The target was coenzyme PQQ synthesis protein D (PqqD) from Morganellaceae.

Target sequence: MNEIKEKFFIKKKDVISTSLDEEEVILLDKKNDTYIGLIGAAKDIWTCNIEIISISKIVEELQIDNDVDLDNLKEAIYLLEKEGLIFEYTS

Starting nanobody (numbered sequentially, not by an antibody scheme): QLQLVESGGGLVQAGGSLRLSCTASGSADYMGWFRQGPGKEREFVAVIRLSDGKSYYVDSVKGRFTISRDNAKNTLYLQMNSLKSEDTAVYYCAAWNGGPVAPMYWGKGTRVTVSS

Predicted complex (target, then binder):
Amino acid sequence: MNEIKEKFFIKKKDVISTSLDEEEVILLDKKNDTYIGLIGAAKDIWTCNIEIISISKIVEELQIDNDVDLDNLKEAIYLLEKEGLIFEYTS
Amino acid sequence: QLQLVESGGGLVQAGGSLRLSCTASGSADYMGWFRQGPGKEREFVAVIRLSDGKSYYVDSVKGRFTISRDNAKNTLYLQMNSLKSEDTAVYYCAAWNGGPVAPMYWGKGTRVTVSS
Repeated sequence: MNEIKEKFFIKKKDVISTSLDEEEVILLDKKNDTYIGLIGAAKDIWTCNIEIISISKIVEELQIDNDVDLDNLKEAIYLLEKEGLIFEYTS
Repeated sequence: QLQLVESGGGLVQAGGSLRLSCTASGSADYMGWFRQGPGKEREFVAVIRLSDGKSYYVDSVKGRFTISRDNAKNTLYLQMNSLKSEDTAVYYCAAWNGGPVAPMYWGKGTRVTVSS
């Protein structure tokens, strides 16, 4: 029986965050001297208290209960990975 | 490829005022001012959401600094009043577009020195 493998991610180290308000966070990647704004699901993923990120863990933490919010979560994970703010974790 | 050009920096005595300007080559959803003082990390100073003009300020400048824009000239301003020596920094103009994860564009910065 094949089980669907869930991907796990960790946050990039040495990233400083600053909240503008409850809606937006600014990240400074000190190593690359780059700055990235986060809103919506991406902000929520970054600011929640989860060290190892997975869809199931974020769904539980943020109490996601509908398909629209789930789609936003998946898009946010994709974009965070594309920008190099999270990357796949294999223990 | 948004380009940002700052101006208006200089030397000013404590208690004085300066107005910084930043001209953008295109449109953005957010624009703002950040600063980096000697030996410090770059920090947020003021941000404006261009869709509705909502403004955000770091507590240390609230009541003293005012962010504003002239959309016709595509120019962002920072009016800095009651300047303190702690405000000495290189001030950077920044812009970014909406979306869950948005890379920011930066100008080269303009130096502000507040003497006692």

All structures were predicted, and every binding outcome was computed from them rather than measured.

## Candidate 1

The predicted effect of p.Val47Tyr + p.Ala102Trp on binding was unfavorable, so the starting nanobody remained the template, the best design so far. Binder Val47 had rested against target Leu20, and binder Ala102 had formed a backbone hydrogen bond with target Gly37. The variant could not be placed reliably. Either aromatic ring may have crowded a site suited to a small residue.

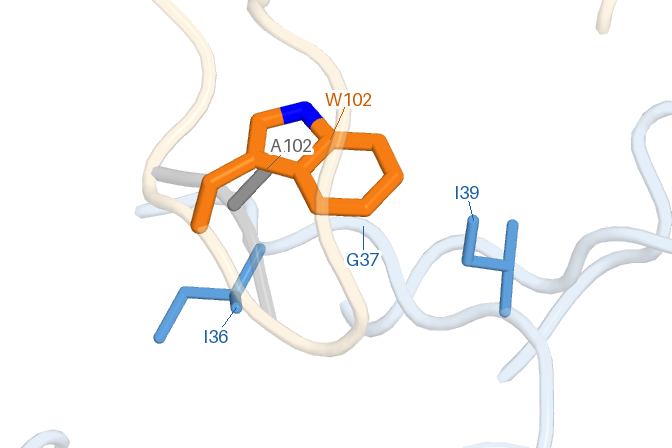
The p.Ala102Trp site, with the old side chain gray, the new one orange, and target Ile36, Gly37 and Ile39 blue. Here and below, any dashes link polar atoms that lie close in one sampled model; the text goes by what most predictions agree on, which may be fewer bonds.

## Candidate 2

The computed affinity of the p.Tyr30Trp variant came out about even with that of the template, which was kept. Binder Tyr30 had lain against target Glu24. The variant's pose was uncertain, leaving open whether tryptophan could do likewise.

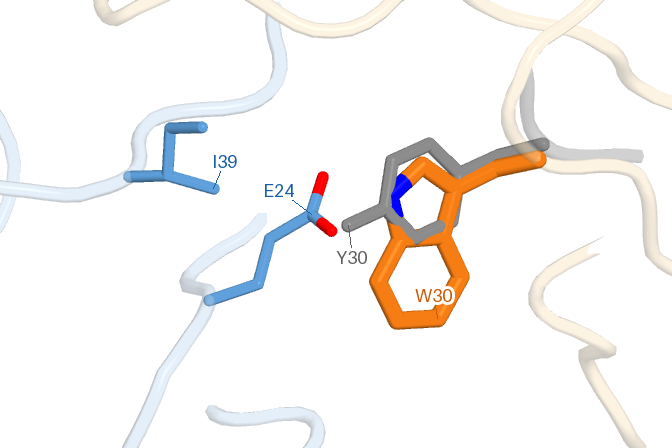
Binder p.Tyr30Trp with target Glu24 and Ile39.

## Candidate 3

With p.Gly99Trp + p.Val101Thr, the modelled grip neither tightened nor loosened appreciably, and the template stood. Binder Val101 had covered a largely hydrophobic target patch comprising Leu38, Leu79, Leu80 and Glu83. Trp99 took over this patch, while Thr101 met target Ile36. Binder Phe34 gained contact with target Tyr35, but binder Met104 lost its backbone bond to that residue and its packing against target Ile26. Gains and losses apparently cancelled.

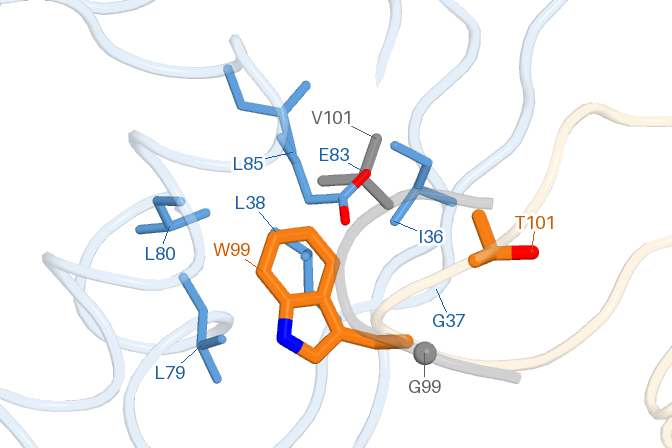
Binder p.Gly99Trp + p.Val101Thr with target Ile36, Leu38, Leu79 and Leu80, the old binder superposed on the new pose.

## Candidate 4

Relative to the template, p.Gly99Ala + p.Val101Asp was predicted to disfavor complex formation and was dropped. No dependable pose emerged. Binder Gly99 had only grazed target Ile39, so the likelier cause was Asp101, whose charge would be costly to bury among the target's leucines.

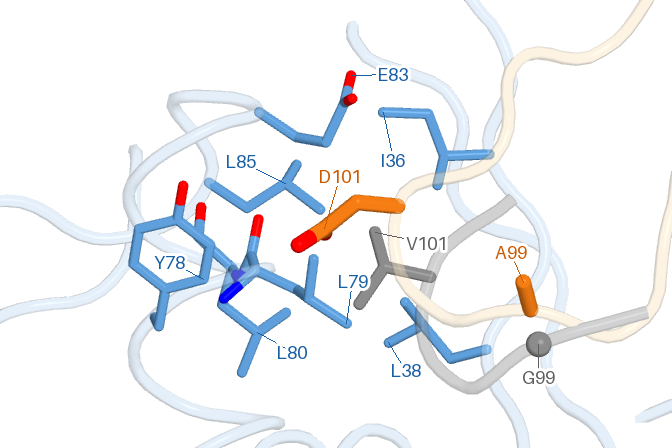
Binder p.Gly99Ala + p.Val101Asp, superposed on the template's pose, with target Leu38, Leu79, Leu80 and Glu83.

## Candidate 5

For p.Gly99Glu + p.Val101Ile, the computed effect on binding was essentially null, leaving the template unchanged. Binder Ile101 retained valine's partners and added target Ala42, while binder Glu99 merely brushed target Gly37 and Ile39. The patch appeared to tolerate a slightly larger aliphatic side chain.

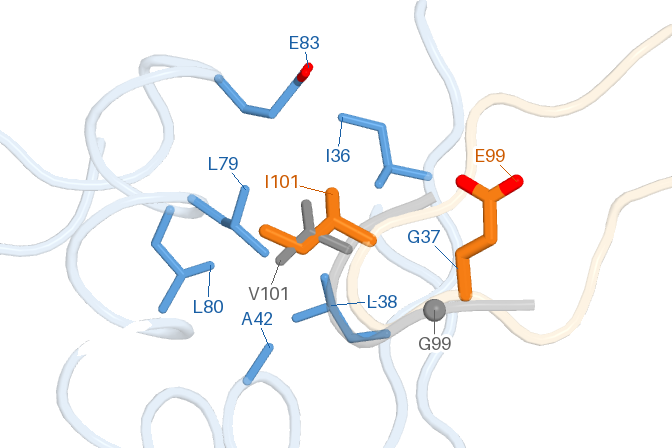
Binder p.Gly99Glu + p.Val101Ile with target Leu38, Ala42, Leu79 and Leu80.

## Candidate 6

The predicted affinity of the p.Pro103Glu variant roughly matched the template's, and the mutation was not retained. Binder Pro103 had skimmed target Tyr35, Ile36 and Glu83; glutamate skimmed only Tyr35. A new salt bridge from binder Arg42 to target Asp33 may have offset lost packing between binder Val101 and target Leu80.

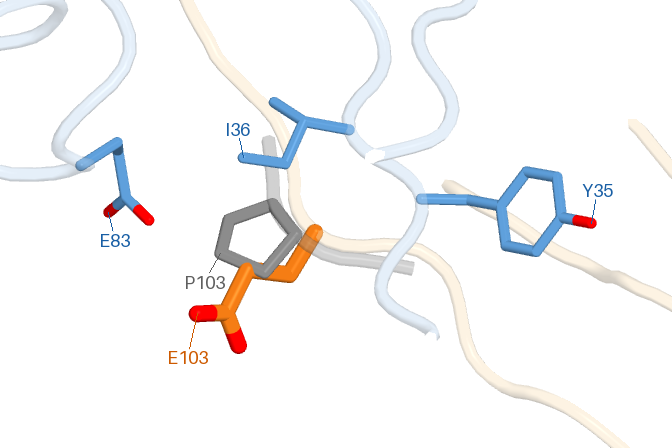
Binder p.Pro103Glu with target Tyr35, Ile36 and Glu83.

## Candidate 7

With p.Trp96Phe + p.Pro103Tyr, the modelled grip loosened, and the pair was discarded. Binder Trp96 had packed against target Glu24 and Ile26 and hydrogen-bonded to the former. Phenylalanine is smaller and lacks the indole hydrogen-bond donor, a plausible cost, although no reliable pose supported this and Tyr103 may have contributed.

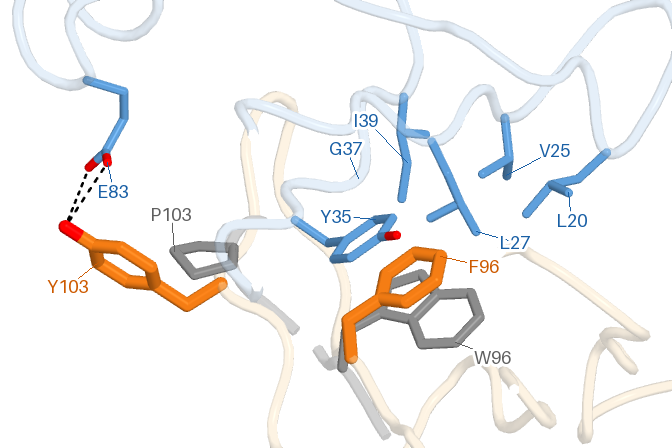
Binder p.Trp96Phe + p.Pro103Tyr with target Leu20, Tyr35, Gly37 and Glu83.

## Candidate 8

Compared with the template, p.Arg49Asn + p.Val101Asn was expected to disfavor complex formation and was set aside. The mutations removed the charge that had paired with target Glu23 and substituted a polar amide for the valine facing the target's leucines. Either could have mattered, and the binding geometry remained unresolved.

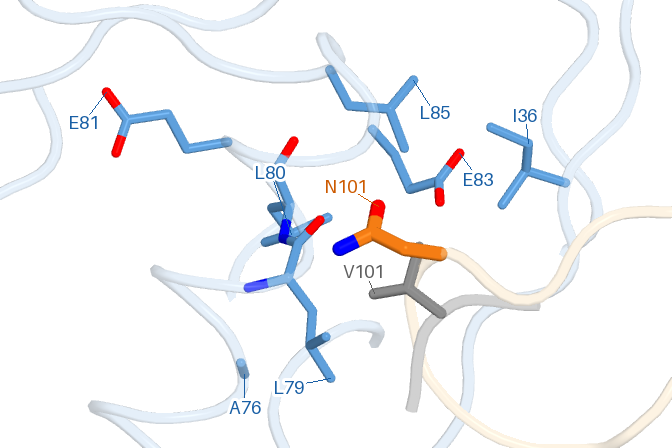
Binder p.Val101Asn, superposed on the template's pose, with target Leu79, Leu80 and Glu83.

## Candidate 9

The predicted effect of p.Trp96Phe + p.Pro103Ile on binding was unfavorable, and the template was kept. As in candidate 7, no trustworthy pose resulted. The shared mutation pointed to binder Trp96 and its contacts with target Glu24 and Ile26, though neither candidate isolated it.

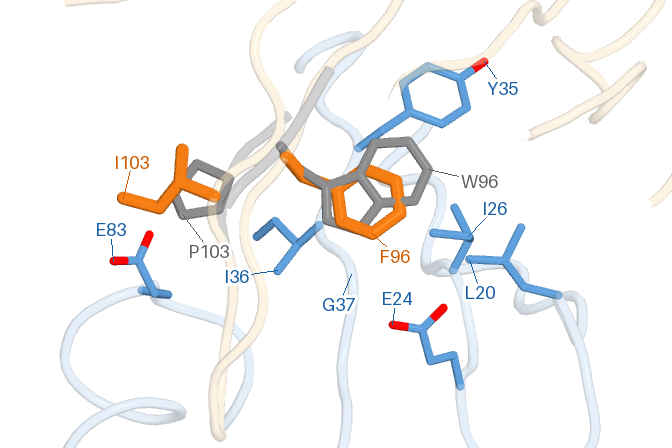
Binder p.Trp96Phe + p.Pro103Ile with target Glu24, Ile26, Tyr35 and Glu83.

## Candidate 10

The computed affinity of the p.Gly99Arg variant came out far ahead, making it the new template. Binder Arg99 only grazed target Gly37 and Ile39, much as glycine had grazed Ile39, and binder Trp96 ceased packing against target Glu24. These contacts did not explain the gain.

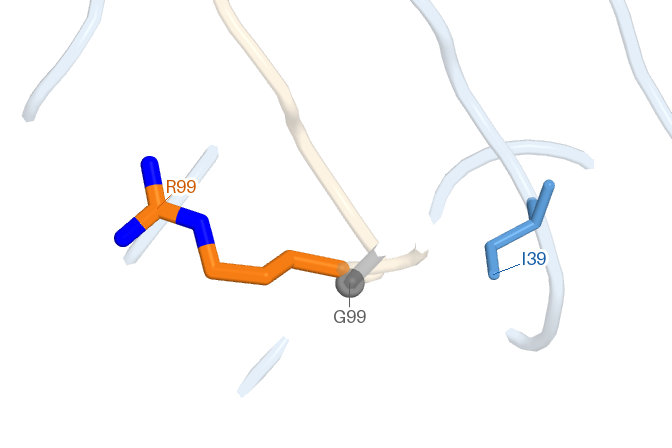
Binder p.Gly99Arg with target Ile39.

## Candidate 11

With p.Asn97Pro + p.Met104Phe, the modelled grip tightened, and both mutations were carried forward. Like methionine, binder Phe104 lay against target Ile26, Tyr35 and Ile36 and formed a backbone bond with Tyr35. Neither residue at binder position 97 made lasting target contact. The ring may have fitted this hydrophobic surface better, or proline may have stiffened the loop; their contributions were not separated.

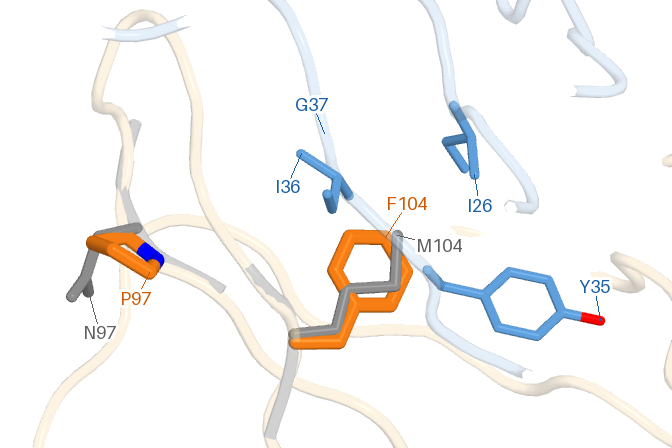
Binder p.Asn97Pro + p.Met104Phe with target Ile26, Tyr35, Ile36 and Gly37.

## Candidate 12

Relative to the template, p.Ser55Leu + p.Pro103Val was predicted to favor complex formation strongly, and both mutations were adopted. Binder position 55 had no persistent target partner before or after. At binder position 103, packing against target Glu83 gave way to glancing contacts with target Thr34, Tyr35, Ile36 and Glu83. Binder Phe34 switched from target Tyr35 to Ile26, and binder Tyr56 lost its hydrogen bond to target Asp21. None of this clearly accounted for so large a gain.

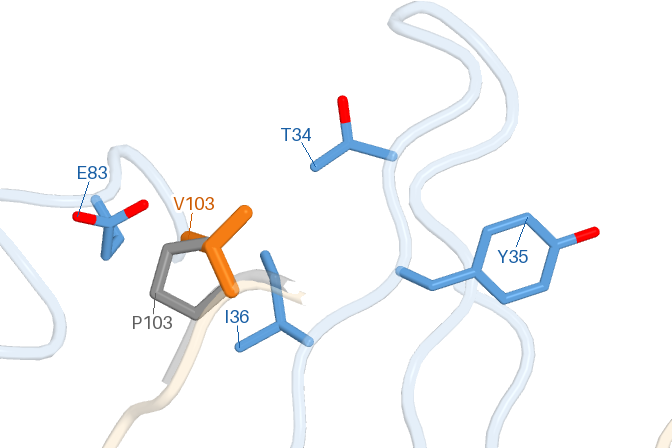
Binder p.Pro103Val with target Thr34, Tyr35, Ile36 and Glu83.

## Candidate 13

For p.Arg49Glu + p.Phe104Tyr, the computed effect on binding was strongly unfavorable, and neither mutation was kept. Binder Arg49 had formed salt bridges with target Glu23 and Glu24, whereas glutamate made no stable contact. Binder Tyr104 preserved phenylalanine's contacts and, along with binder Trp96, gained a hydrogen bond to target Glu24. Binder Tyr30 lost its hold on that glutamate, and binder Arg42 lost its hydrogen bond to target Tyr35. Charge reversal beside an acidic surface was the likelier cause, although the added hydroxyl may also have disturbed its neighbors.

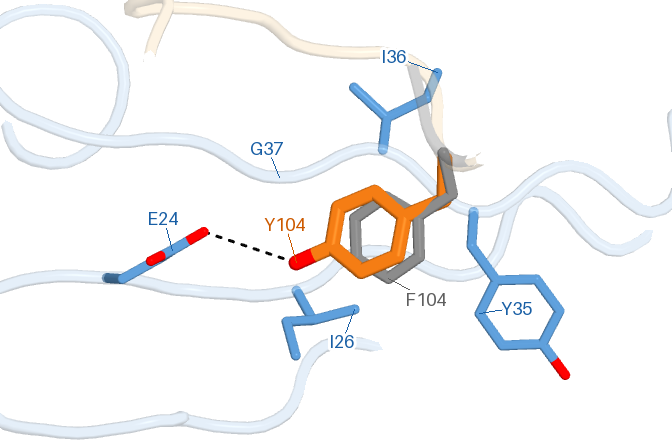
Binder p.Phe104Tyr with target Glu24, Ile26, Tyr35 and Ile36.

## Candidate 14

The predicted affinity of the p.Leu55Thr variant came out behind the template's, so leucine stayed. Neither residue engaged the target steadily, yet binder Arg49 lost its salt bridge to target Glu23, and binder Tyr56 traded packing against target Glu24 for a hydrogen bond to target Asp21. Binder Phe34 returned from target Ile26 to Tyr35. This partial reversal of candidate 12 suggested that Leu55 helped indirectly, perhaps by positioning other side chains.

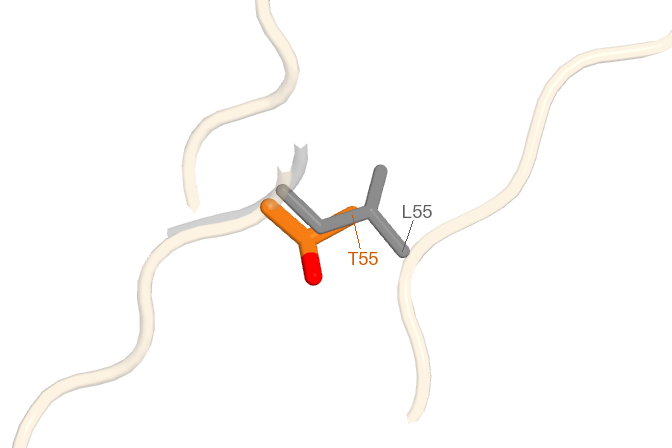
Binder p.Leu55Thr, with no target residue near enough to be drawn.

## Candidate 15

With p.Arg99Phe, the modelled grip was about unchanged, and arginine was retained. Both residues only brushed target Gly37 and Ile39. Positive charge therefore seemed unnecessary for the benefit at binder position 99.

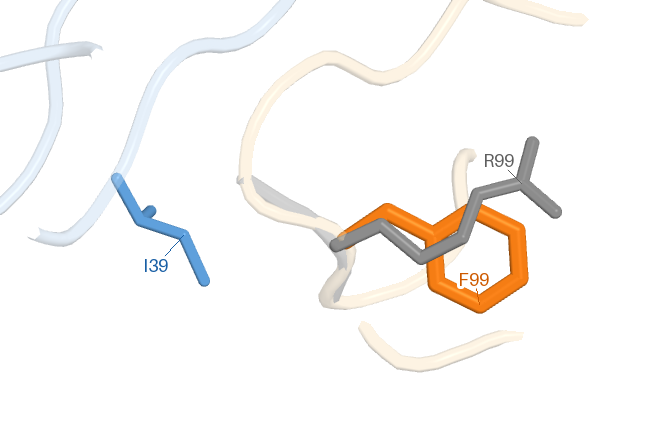
Binder p.Arg99Phe with target Ile39.

## Candidate 16

Against the template, p.Val101Ala + p.Val103Pro was predicted to disfavor complex formation and was dropped. Binder Ala101 reached target Leu79 but not Leu38, Leu80 or Glu83, suggesting that it was too small for the patch. The restored Pro103, which rested against target Glu83, may have shared responsibility. Binder Trp96 also shifted from target Ile26 to Gly37, and binder Arg99 approached the like-charged target Lys82.

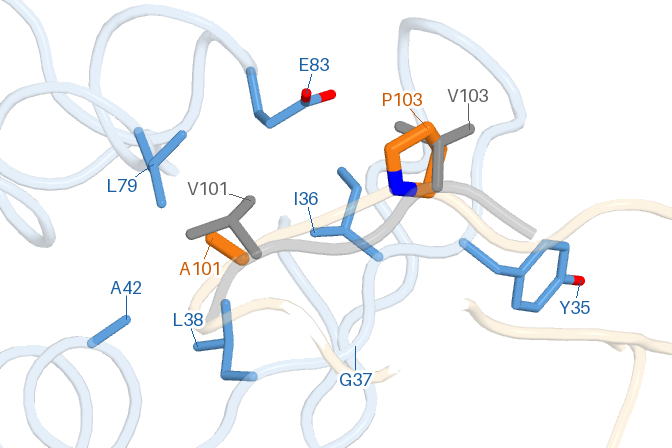
Binder p.Val101Ala + p.Val103Pro with target Leu38, Leu79 and Glu83.

## Candidate 17

The computed effect of p.Val101Tyr + p.Ala102Asn on binding was strongly unfavorable, and the template stood. The variant had no well-defined pose. Tyrosine may have overfilled the target's leucine patch, or asparagine may have disrupted the backbone pairing with target Gly37.

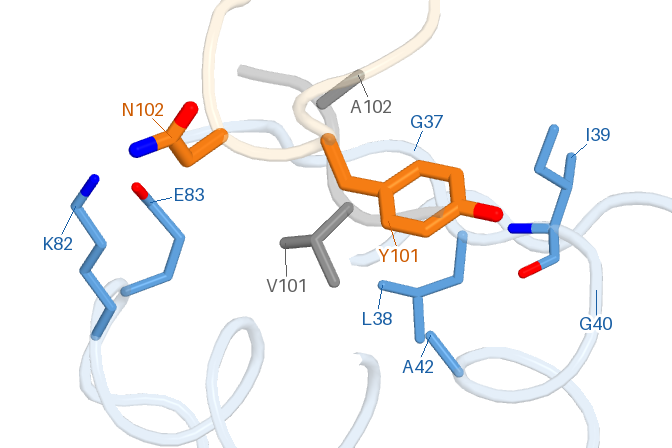
Binder p.Val101Tyr + p.Ala102Asn, superposed on the template's pose, with target Gly37, Leu38, Ile39 and Glu83.

## The resulting design

Candidate 12 was the best overall, carrying p.Ser55Leu + p.Asn97Pro + p.Gly99Arg + p.Pro103Val + p.Met104Phe. Its interface was confidently modelled, and it was predicted to bind far better than the starting nanobody.

Final sequence: QLQLVESGGGLVQAGGSLRLSCTASGSADYMGWFRQGPGKEREFVAVIRLSDGKLYYVDSVKGRFTISRDNAKNTLYLQMNSLKSEDTAVYYCAAWPGRPVAVFYWGKGTRVTVSS

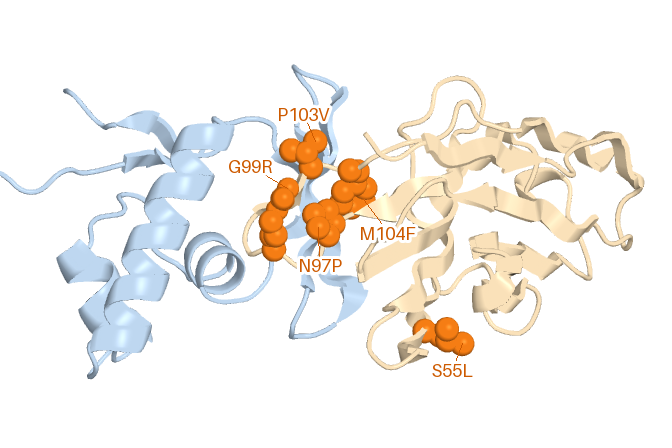
The final complex, with the target pale blue, the binder pale orange, and side chains that differ from the start as orange spheres.

The predictions favored a binder loop whose backbone at positions 100, 102 and 104 paired with target Ile39, Gly37 and Tyr35, respectively. Within it, they favored valine or possibly isoleucine at 101 against the target's leucines, a small residue at 102, and a hydrophobic residue such as phenylalanine at 104. Binder Phe34 and Trp96 covered target Ile26, and binder Phe44 and Val47 covered target Leu20. The target's acidic Asp21, Glu23 and Glu24 were met by basic or hydrogen-bonding side chains: binder Arg49, Lys54, Tyr30 and Tyr56.

For reasons the contacts left unclear, the predictions also preferred arginine or phenylalanine to glycine at binder position 99, and leucine to threonine at 55; Pro97 and Val103 were supported only in combinations. The changes to avoid, all inferred from paired mutations, were charged, amide, very small or aromatic side chains at 101, added bulk at 47 or 102, and loss of Trp96 or of the positive charge at 49.